A nanobody against a protein tyrosine phosphatase

The nanobody covers a patch of a protein tyrosine phosphatase where several loops meet the side of a helix, a surface that mixes acidic, basic and nonpolar side chains. The structures and the changes in binding described here all come from computation, with nothing measured at the bench. Residues are numbered sequentially along each chain, not by an antibody scheme.

Target sequence: MTSAEAPGPYRVMTVCTGNICRSPMAELVLRDRFEAAGLGGRVVVDSTGISDEERGNPIDRRARSVLAEHGYVVDGTHRARQVRAGDLAARDLVLAMTSQHARALRRLDGAGPVRMYRSFDPAAPRVGPDEPEHVLDIADPWYGGQQDFEDCLAEVEAAADGIVDFVRARLDG

Starting nanobody: DVQLVESGGGLVQPGGSLRLSCAASESLFYVFNMAWYRQGPGEQRELVAVILDNGSTKYADSVKGRFTISRDNAKNMVYLLMSNLRPEDTAVYYCNRNPNMPWGQGTQVTVSS

Modelled complex:
Amino acid sequence: MTSAEAPGPYRVMTVCTGNICRSPMAELVLRDRFEAAGLGGRVVVDSTGISDEERGNPIDRRARSVLAEHGYVVDGTHRARQVRAGDLAARDLVLAMTSQHARALRRLDGAGPVRMYRSFDPAAPRVGPDEPEHVLDIADPWYGGQQDFEDCLAEVEAAADGIVDFVRARLDG
Amino acid sequence: DVQLVESGGGLVQPGGSLRLSCAASESLFYVFNMAWYRQGPGEQRELVAVILDNGSTKYADSVKGRFTISRDNAKNMVYLLMSNLRPEDTAVYYCNRNPNMPWGQGTQVTVSS
């Protein structure tokens, strides 16, 4: 075997509707956690939206503020973009922020590696294969205030270690 | 390519009721939050009610308790049930998923005795 060749990176994508709040927050938190775990050279994280409604826009100002207040670096390079079927095919893991996002992604590519983001949170409800996934939804903070963005960040952070552990296991296997 | 068609407006006496409808042509309607806005004469457009993709609702203080937003994802419809209408509710009402997206024609609500 030519296992001595460096394998390509493990590719993780987070997905919400507009790609300016939930999914870029999750992208930044996960990137931070993969770096802290020593996996920054082996894992690539990005994010997209179901819709093109925010195409080209940066992360929402309120999301940037909450991230900065919690020690995350937001470098201003994010530009919202709409997910395509090719994006799912090119990823090893696709993390839907809600059950409705997962539904839309599975309709776009039923073979895609779509998981609910909060399924990796050890404190979140366990959901069986035929059980409704919406109990794992991360609510859209866009129409809310500071607390809604804080709650969103907290839920994103709570699943992050589980995601890192899952991906590390895949890299080691 | 999203088109929004508002309907159900009209002339109504104070204290009366109307139900507004919004038909969306979006095939992935169920992933979007939907909202009703209104614009009175010489006024800026203001948010009236929101229904999130998970069914949760939020209302402007001026309409809380009088208006009810709902949605039917199977029909790609959003509704605004307006009761106990007042002259200050007179406006063109619009639905939209995001104020950055194109607006529909709206539907006129006039509350006058």
């Amino acid at each position: 075997m030519t296992s001595a060749e460096a394998p390509g990176p493990y590719r993780v994508m987070t997905v919400c509707t507009g790609n300016i709040c939930r999914s870029p927050m999750a992208e930044l938190v996960l990137r931070d956690r993969f770096e802290a775990a020593g996996l920054g050279g082996r894992v690539v994280v990005d994010s997209t939206g179901i819709s093109d409604e925010e195409r080209g826009n940066p992360i929402d100002r309120r999301a940037r503020s909450v991230l900065a207040e919690h020690g995350y670096v937001v470098d201003g390079t994010h530009r919202a973009r709409q997910v395509r079927a090719g994006d799912l095919a090119a990823r090893d893991l696709v993390l839907a922020m809600t059950s409705q996002h997962a539904r839309a992604l599975r309709r776009l590519d039923g073979a895609g590696p779509v998981r609910m983001y909060r399924s990796f949170d050890p404190a979140a409800p366990r959901v069986g294969p035929d059980e409704p996934e919406h109990v794992l939804d991360i609510a859209d903070p866009w129409y809310g205030g500071q607390q809604d963005f804080e709650d969103c960040l907290a839920e994103v952070e709570a699943a992050a270690d589980g995601i890192v552990d899952f991906v590390r296991a895949r890299l080691d296997g | 390519d999203v088109q929004l068609v508002e309907s159900g407006g009209g002339l109504v006496q104070p204290g009366g009721s109307l139900r507004l409808s919004c038909a969306a042509s979006e095939s992935l309607f169920y992933v979007f939050n939907m909202a009703w806005y209104r614009q009175g004469p010489g006024e800026q457009r203001e948010l009236v009610a929101v229904i999130l993709d998970n069914g949760s609702t939020k209302y402007a203080d001026s309409v809380k308790g009088r208006f009810t937003i709902s949605r039917d994802n199977a029909k790609n419809m959003v509704y605004l049930l307006m009761s106990n209408l007042r002259p200050e509710d007179t406006a063109v009402y619009y639905c939209n998923r995001n104020p950055n997206m194109p607006w529909g024609q709206g539907t006129q609500v006039t509350v006058s005795s």

Each variant changes the working design, meaning the best nanobody so far, and is compared with it.

Variant 1. D53E lengthens a CDR2 aspartate that only grazes target T98 and Q100. The variant ranks about level and is not kept. The glutamate forms a salt bridge with target R22 but also lies near the acidic D140, so attraction and repulsion may cancel.

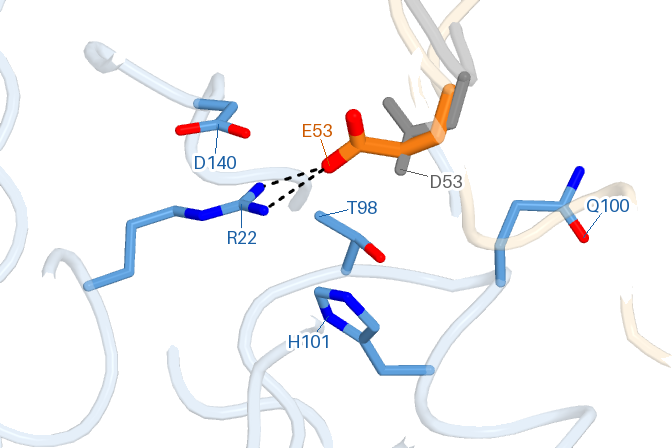
D53E near target R22, T98, Q100, H101 and D140, with the old side chain gray, the new one orange and target residues blue. Here and below, any dashes link polar atoms that lie close in one sampled model; only those that persist from model to model count as bonds in the text.

Variant 2. V31E replaces a CDR1 valine that packs against target I50, Q100 and H101 while its backbone hydrogen-bonds to T17. The change is predicted to destabilize the complex severely and is dropped. No reliable binding pose emerges. A carboxylate probably pays too much to shed its water in a site suited to a small nonpolar group.

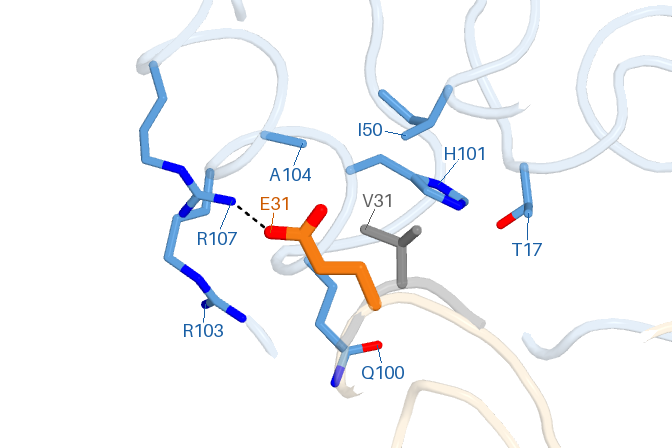
V31E with target T17, I50, Q100, H101, R103, A104 and R107.

Variant 3. N33D puts a charge on a CDR1 residue that hydrogen-bonds to target D140 and rests against Y143. The modelled interface improves, and this becomes the working design. The aspartate packs against both residues, but loses the hydrogen bond and brings two negative charges together. These contacts do not explain the gain.

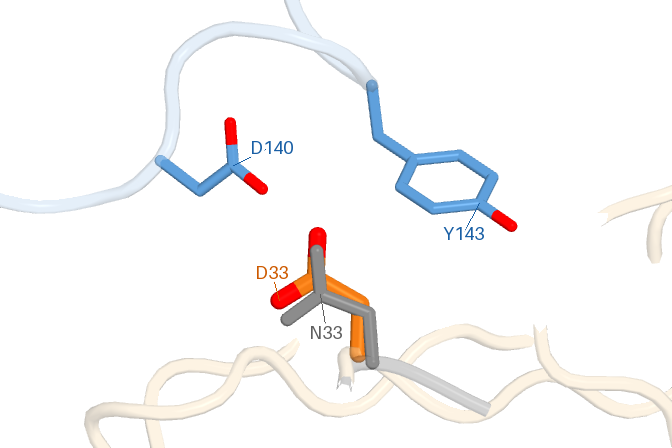
N33D beside target D140 and Y143.

Variant 4. L28Y, N54H and P99W alter one residue in each CDR. The leucine brushes target I50, A104 and R107, the asparagine lies against D137 and A139, and the proline sits on W142. Together they rank lower and are discarded. The tyrosine packs more closely and the histidine keeps both partners, but the tryptophan finds no lasting contact. Losing the proline's fit against target W142 is a plausible cause, though it is not tested alone.

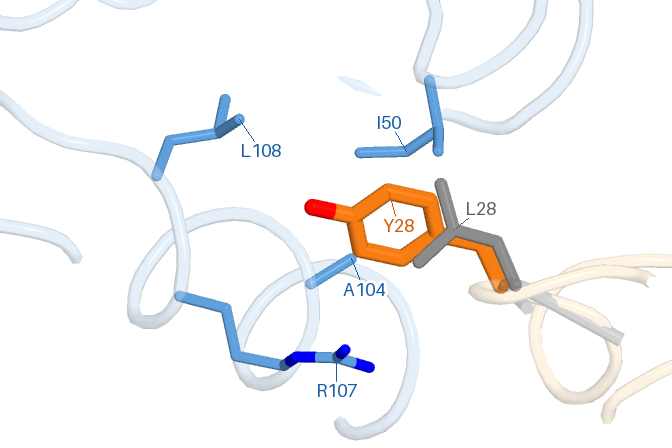
L28Y with target I50, A104, R107 and L108.

Variant 5. F32Q, L52H and P99D make three nonpolar positions polar. The phenylalanine packs against target T17, S51 and E53, the leucine lightly touches A139, D140 and Y143, and the proline contacts W142. Affinity is expected to fall sharply, so none is retained. The nanobody has no dependable pose, perhaps because two rings that supply packing disappear at once.

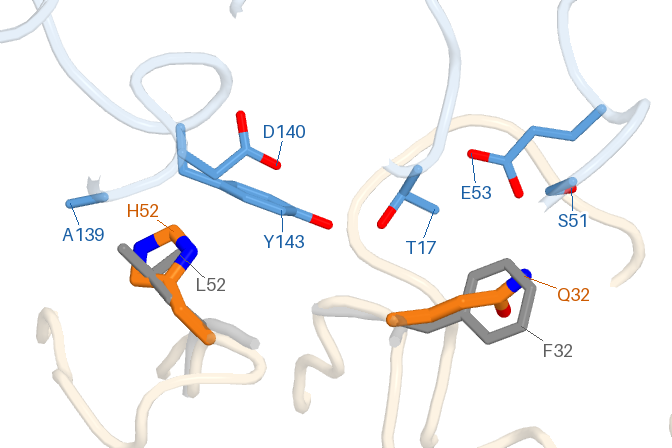
F32Q and L52H, laid onto the earlier design's pose, with target T17, S51, E53, A139, D140 and Y143.

Variant 6. F32L exchanges the ring lying against target T17, S51 and E53 for a smaller hydrophobic group. The modelled interface deteriorates, and the phenylalanine stays. Leucine barely reaches target T17 and E53, and the hydrogen bond from nanobody Y37 to target Y143 is lost. The site seems to need the breadth of a ring as well as nonpolar character.

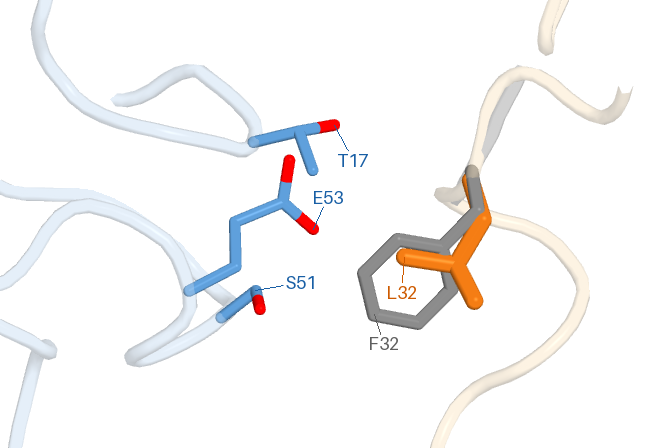
F32L with target T17, S51 and E53.

Variant 7. Y30I replaces a CDR1 tyrosine lying across the target helix at Q100, R103 and A104. This change is expected to reduce affinity and is set aside. Isoleucine keeps target Q100 and R103 but not A104. A short, branched side chain probably covers too little of the helix.

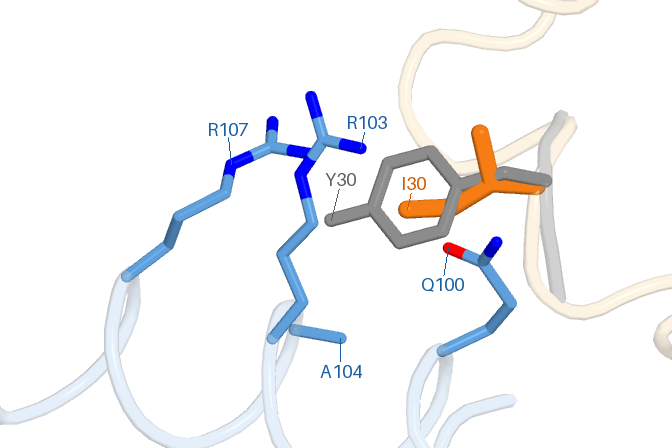
Y30I with target Q100, R103, A104 and R107.

Variant 8. Y30I returns alongside D33Q and A35M. The tyrosine contacts the helix as before, the aspartate packs against target D140 and Y143, and the alanine also meets Y143. The combination ranks far lower and is rejected. It yields no trustworthy pose. Y30I is already unfavorable alone, and two longer side chains may additionally crowd target Y143.

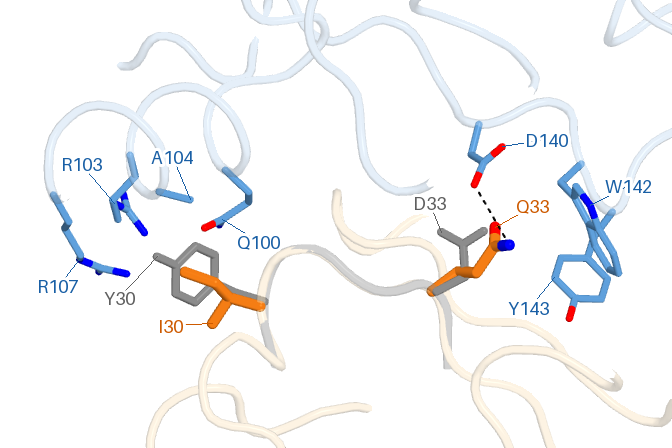
Y30I and D33Q with target Q100, R103, A104, R107, D140, W142 and Y143.

Variant 9. N54R and P99Q replace the asparagine against target D137 and A139 and the proline on W142. The pair is predicted to destabilize the complex greatly and is not adopted. Yet the arginine forms a salt bridge with target D137 and packs on H134, the glutamine still meets W142, and nanobody N100 gains a hydrogen bond to target E54. Contact with target A139 is lost, as is the bond from nanobody Y37 to target Y143. The size of the decline is hard to read from these contacts, although removing proline may loosen CDR3.

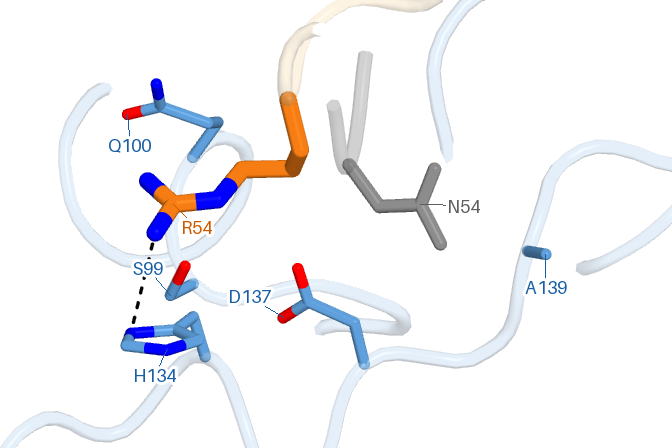
N54R with target S99, Q100, H134, D137 and A139.

Variant 10. F32Y, D33S and R97Y act on the phenylalanine against target T17, S51 and E53, the aspartate beside D140 and Y143, and a CDR3 arginine salt-bridged to E53. The variant ranks higher, and all three changes enter the working design. Nanobody Y32 packs on target T17 and S51 and adds a hydrogen bond to S51. The serine hydrogen-bonds to target D140, removing the like-charge pairing. Nanobody Y97 packs on target E53 and makes a backbone hydrogen bond with Y143. These gains apparently outweigh losing the salt bridge and the bond from nanobody Y37 to target Y143, but no single change can be credited.

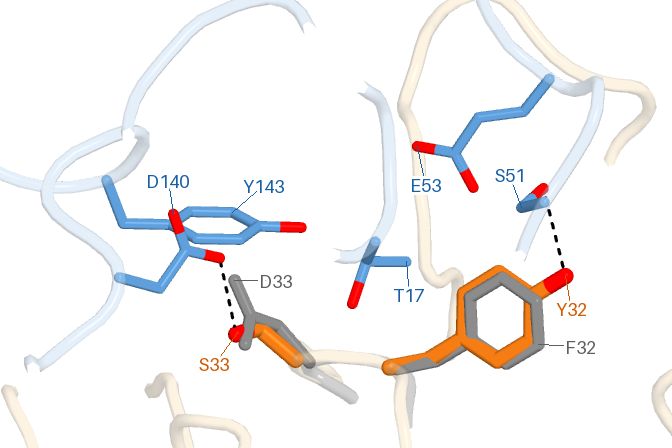
F32Y and D33S with target T17, S51, E53, D140 and Y143.

Variant 11. Y30V, N54Q and Y97K are combined. Nanobody Y30 covers the target helix and here hydrogen-bonds to R107, N54 meets target D137 and A139, and Y97 contacts target E53 and Y143. Predicted affinity drops, leaving the working design unchanged. Valine touches only target Q100 and glutamine only D137, while lysine keeps both partners and adds a salt bridge to E53. Reduced helix coverage is a likely contributor, in line with Y30I.

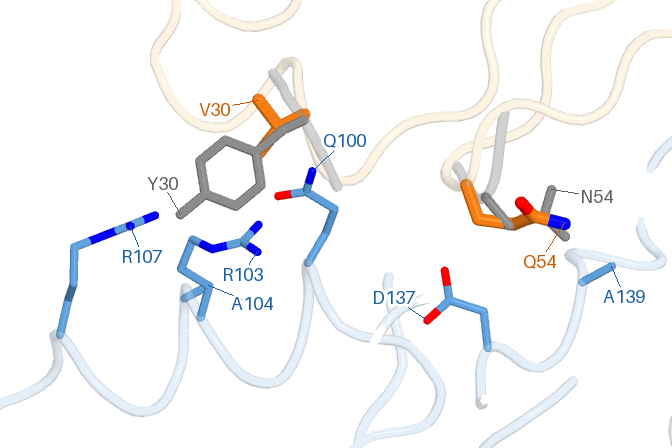
Y30V and N54Q with target Q100, R103, A104, R107, D137 and A139.

Variant 12. Y30R substitutes a long, positive side chain for the tyrosine that contacts target Q100, R103, A104 and R107. The modelled interface is about as good as before, and the tyrosine is retained. Arginine packs on target Q100 and R103 despite sharing the latter's charge. Nanobody L28 and V31 gain packing on target I50 and T17, respectively, which may compensate for the contacts lost. Length may matter more here than aromaticity.

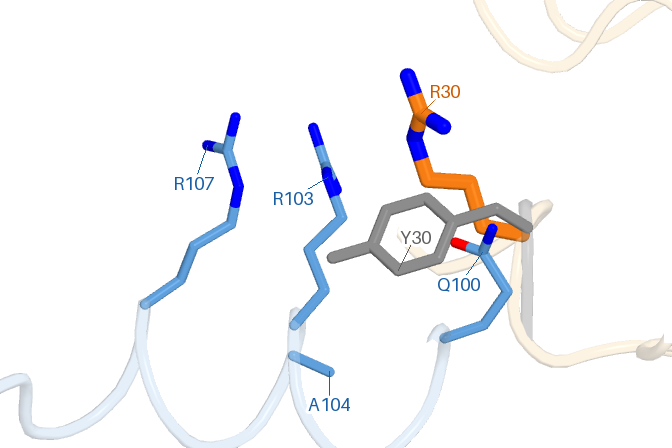
Y30R with target Q100, R103, A104 and R107.

Variant 13. S33A and N98S alter a serine that hydrogen-bonds to target D140 and an asparagine that hydrogen-bonds to target E53 and E54. The pair is expected to reduce affinity markedly and is abandoned. Alanine keeps only the packing on target Y143, which the new serine merely skims. Nanobody Y37 regains its bond to that tyrosine, but L52 loses its packing there and D53 loses a salt bridge it had formed with target R22. Removing hydrogen bonds to two acidic loops at once probably accounts for much of the decline.

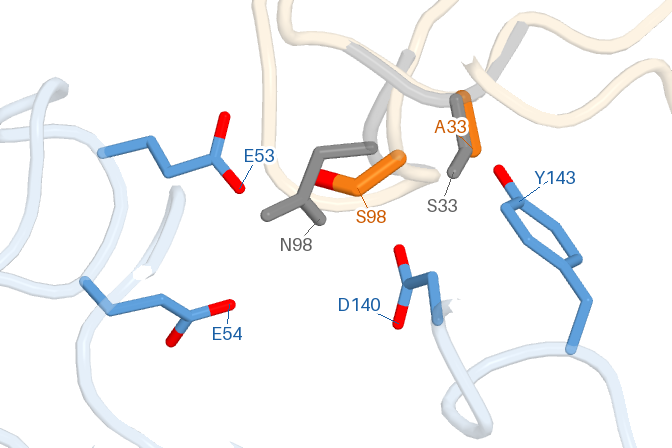
S33A and N98S with target E53, E54, D140 and Y143.

Variant 14. N96V and M101K change CDR3 residues in faint contact with target Y143 and E53, respectively. They are predicted to stabilize the complex, and both are carried forward. Valine remains marginal, whereas lysine packs on target E53 and hydrogen-bonds to its backbone. Nanobody L52 and Y97 lose their packing and backbone bond, respectively, with target Y143. A positive side chain plausibly suits the acidic E53 loop, although the valine's share is unknown.

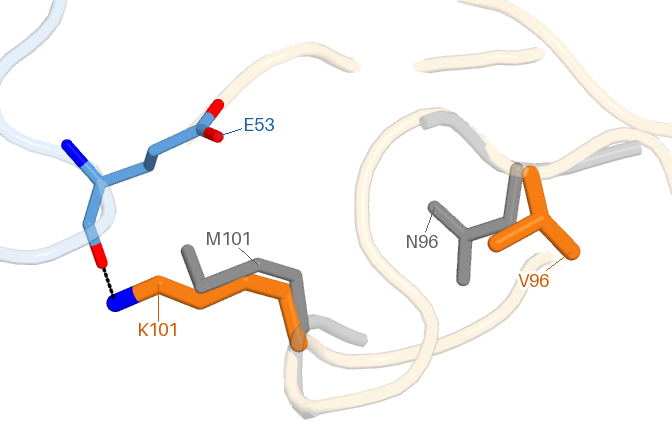
M101K and N96V with target E53.

Variant 15. A35M, L52R and D53P replace the alanine against target Y143, the leucine at the edge of A139, D140 and Y143, and the aspartate paired with R22. The modelled interface deteriorates badly, and the changes are discarded. No convincing pose remains. Methionine may crowd target Y143, while proline cannot form the salt bridge and may distort CDR2.

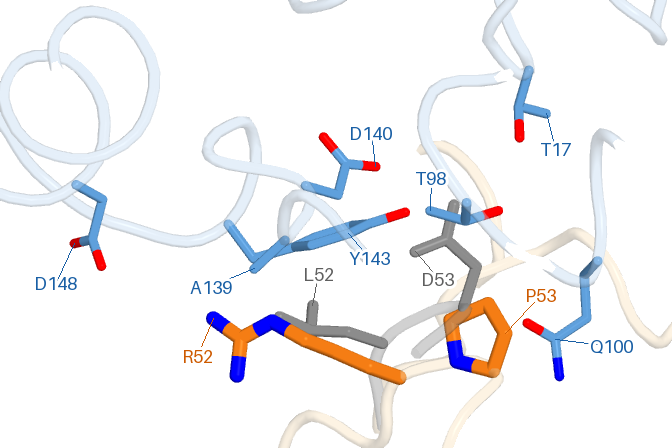
D53P and L52R with target T17, T98, Q100, A139, D140, Y143 and D148.

Variant 16. V31Y enlarges the valine that sits among target I50, Q100 and H101 and bonds through its backbone to T17. It ranks much lower, so valine stays. Tyrosine preserves the backbone bond and the packing on target I50, but trades Q100 and H101 for A104. Together with V31E, this suggests a site that fits a compact nonpolar residue.

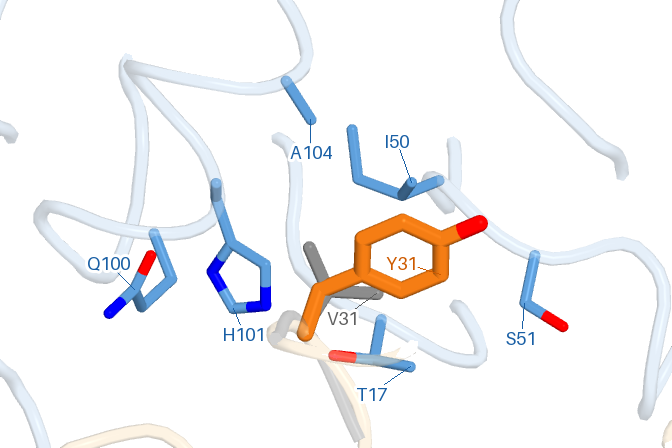
V31Y with target T17, I50, S51, Q100, H101 and A104.

Variant 17. V50I, D53E and K58Q alter CDR2, where the valine packs on target Y143 and the aspartate and lysine form salt bridges with R22 and D148, respectively. The set is predicted to destabilize the complex and is not kept. Isoleucine still meets target Y143, and glutamate keeps R22 and adds Q100. Glutamine has no stable partner, and nanobody N54 loses target A139. Since D53E alone was neutral earlier, the missing lysine salt bridge is a reasonable suspect.

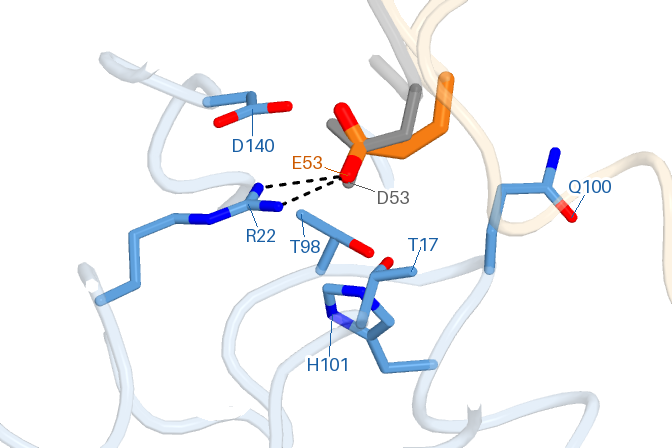
D53E with target T17, R22, T98, Q100, H101 and D140.

The best design overall is variant 14, which carries F32Y, N33S, N96V, R97Y and M101K. It ranks far above the starting nanobody, and its interface is predicted with confidence.

Final nanobody: DVQLVESGGGLVQPGGSLRLSCAASESLFYVYSMAWYRQGPGEQRELVAVILDNGSTKYADSVKGRFTISRDNAKNMVYLLMSNLRPEDTAVYYCVYNPNKPWGQGTQVTVSS

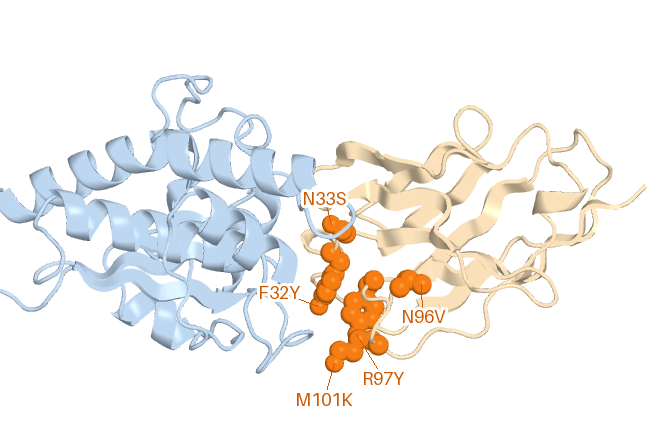
The final complex, with the target pale blue, the nanobody pale orange and side chains that differ from the start as orange spheres.

The predictions favor a nanobody anchored through CDR1. Its position 30 prefers a long side chain across the target helix, position 31 a compact nonpolar one among target I50, Q100 and H101, and position 32 an aromatic ring against target T17 and S51. The favored design meets the acidic loops with hydrogen bonds, from nanobody S33 to target D140, N98 to target E54, and K101 to the backbone of target E53. It also packs nanobody A35, L47 and V50 around target Y143, sets P99 on target W142, and pairs D53 and K58 with target R22 and D148. Support for these contacts outside positions 30 to 32 is less direct, coming largely from combined changes or the modelled structure.

The predictions argue against short, branched residues at nanobody position 30, charge or bulk at 31, and loss of the ring at 32. More tentatively, they disfavor enlarging A35 or replacing P99. An added salt bridge is not enough by itself to improve the predicted interface.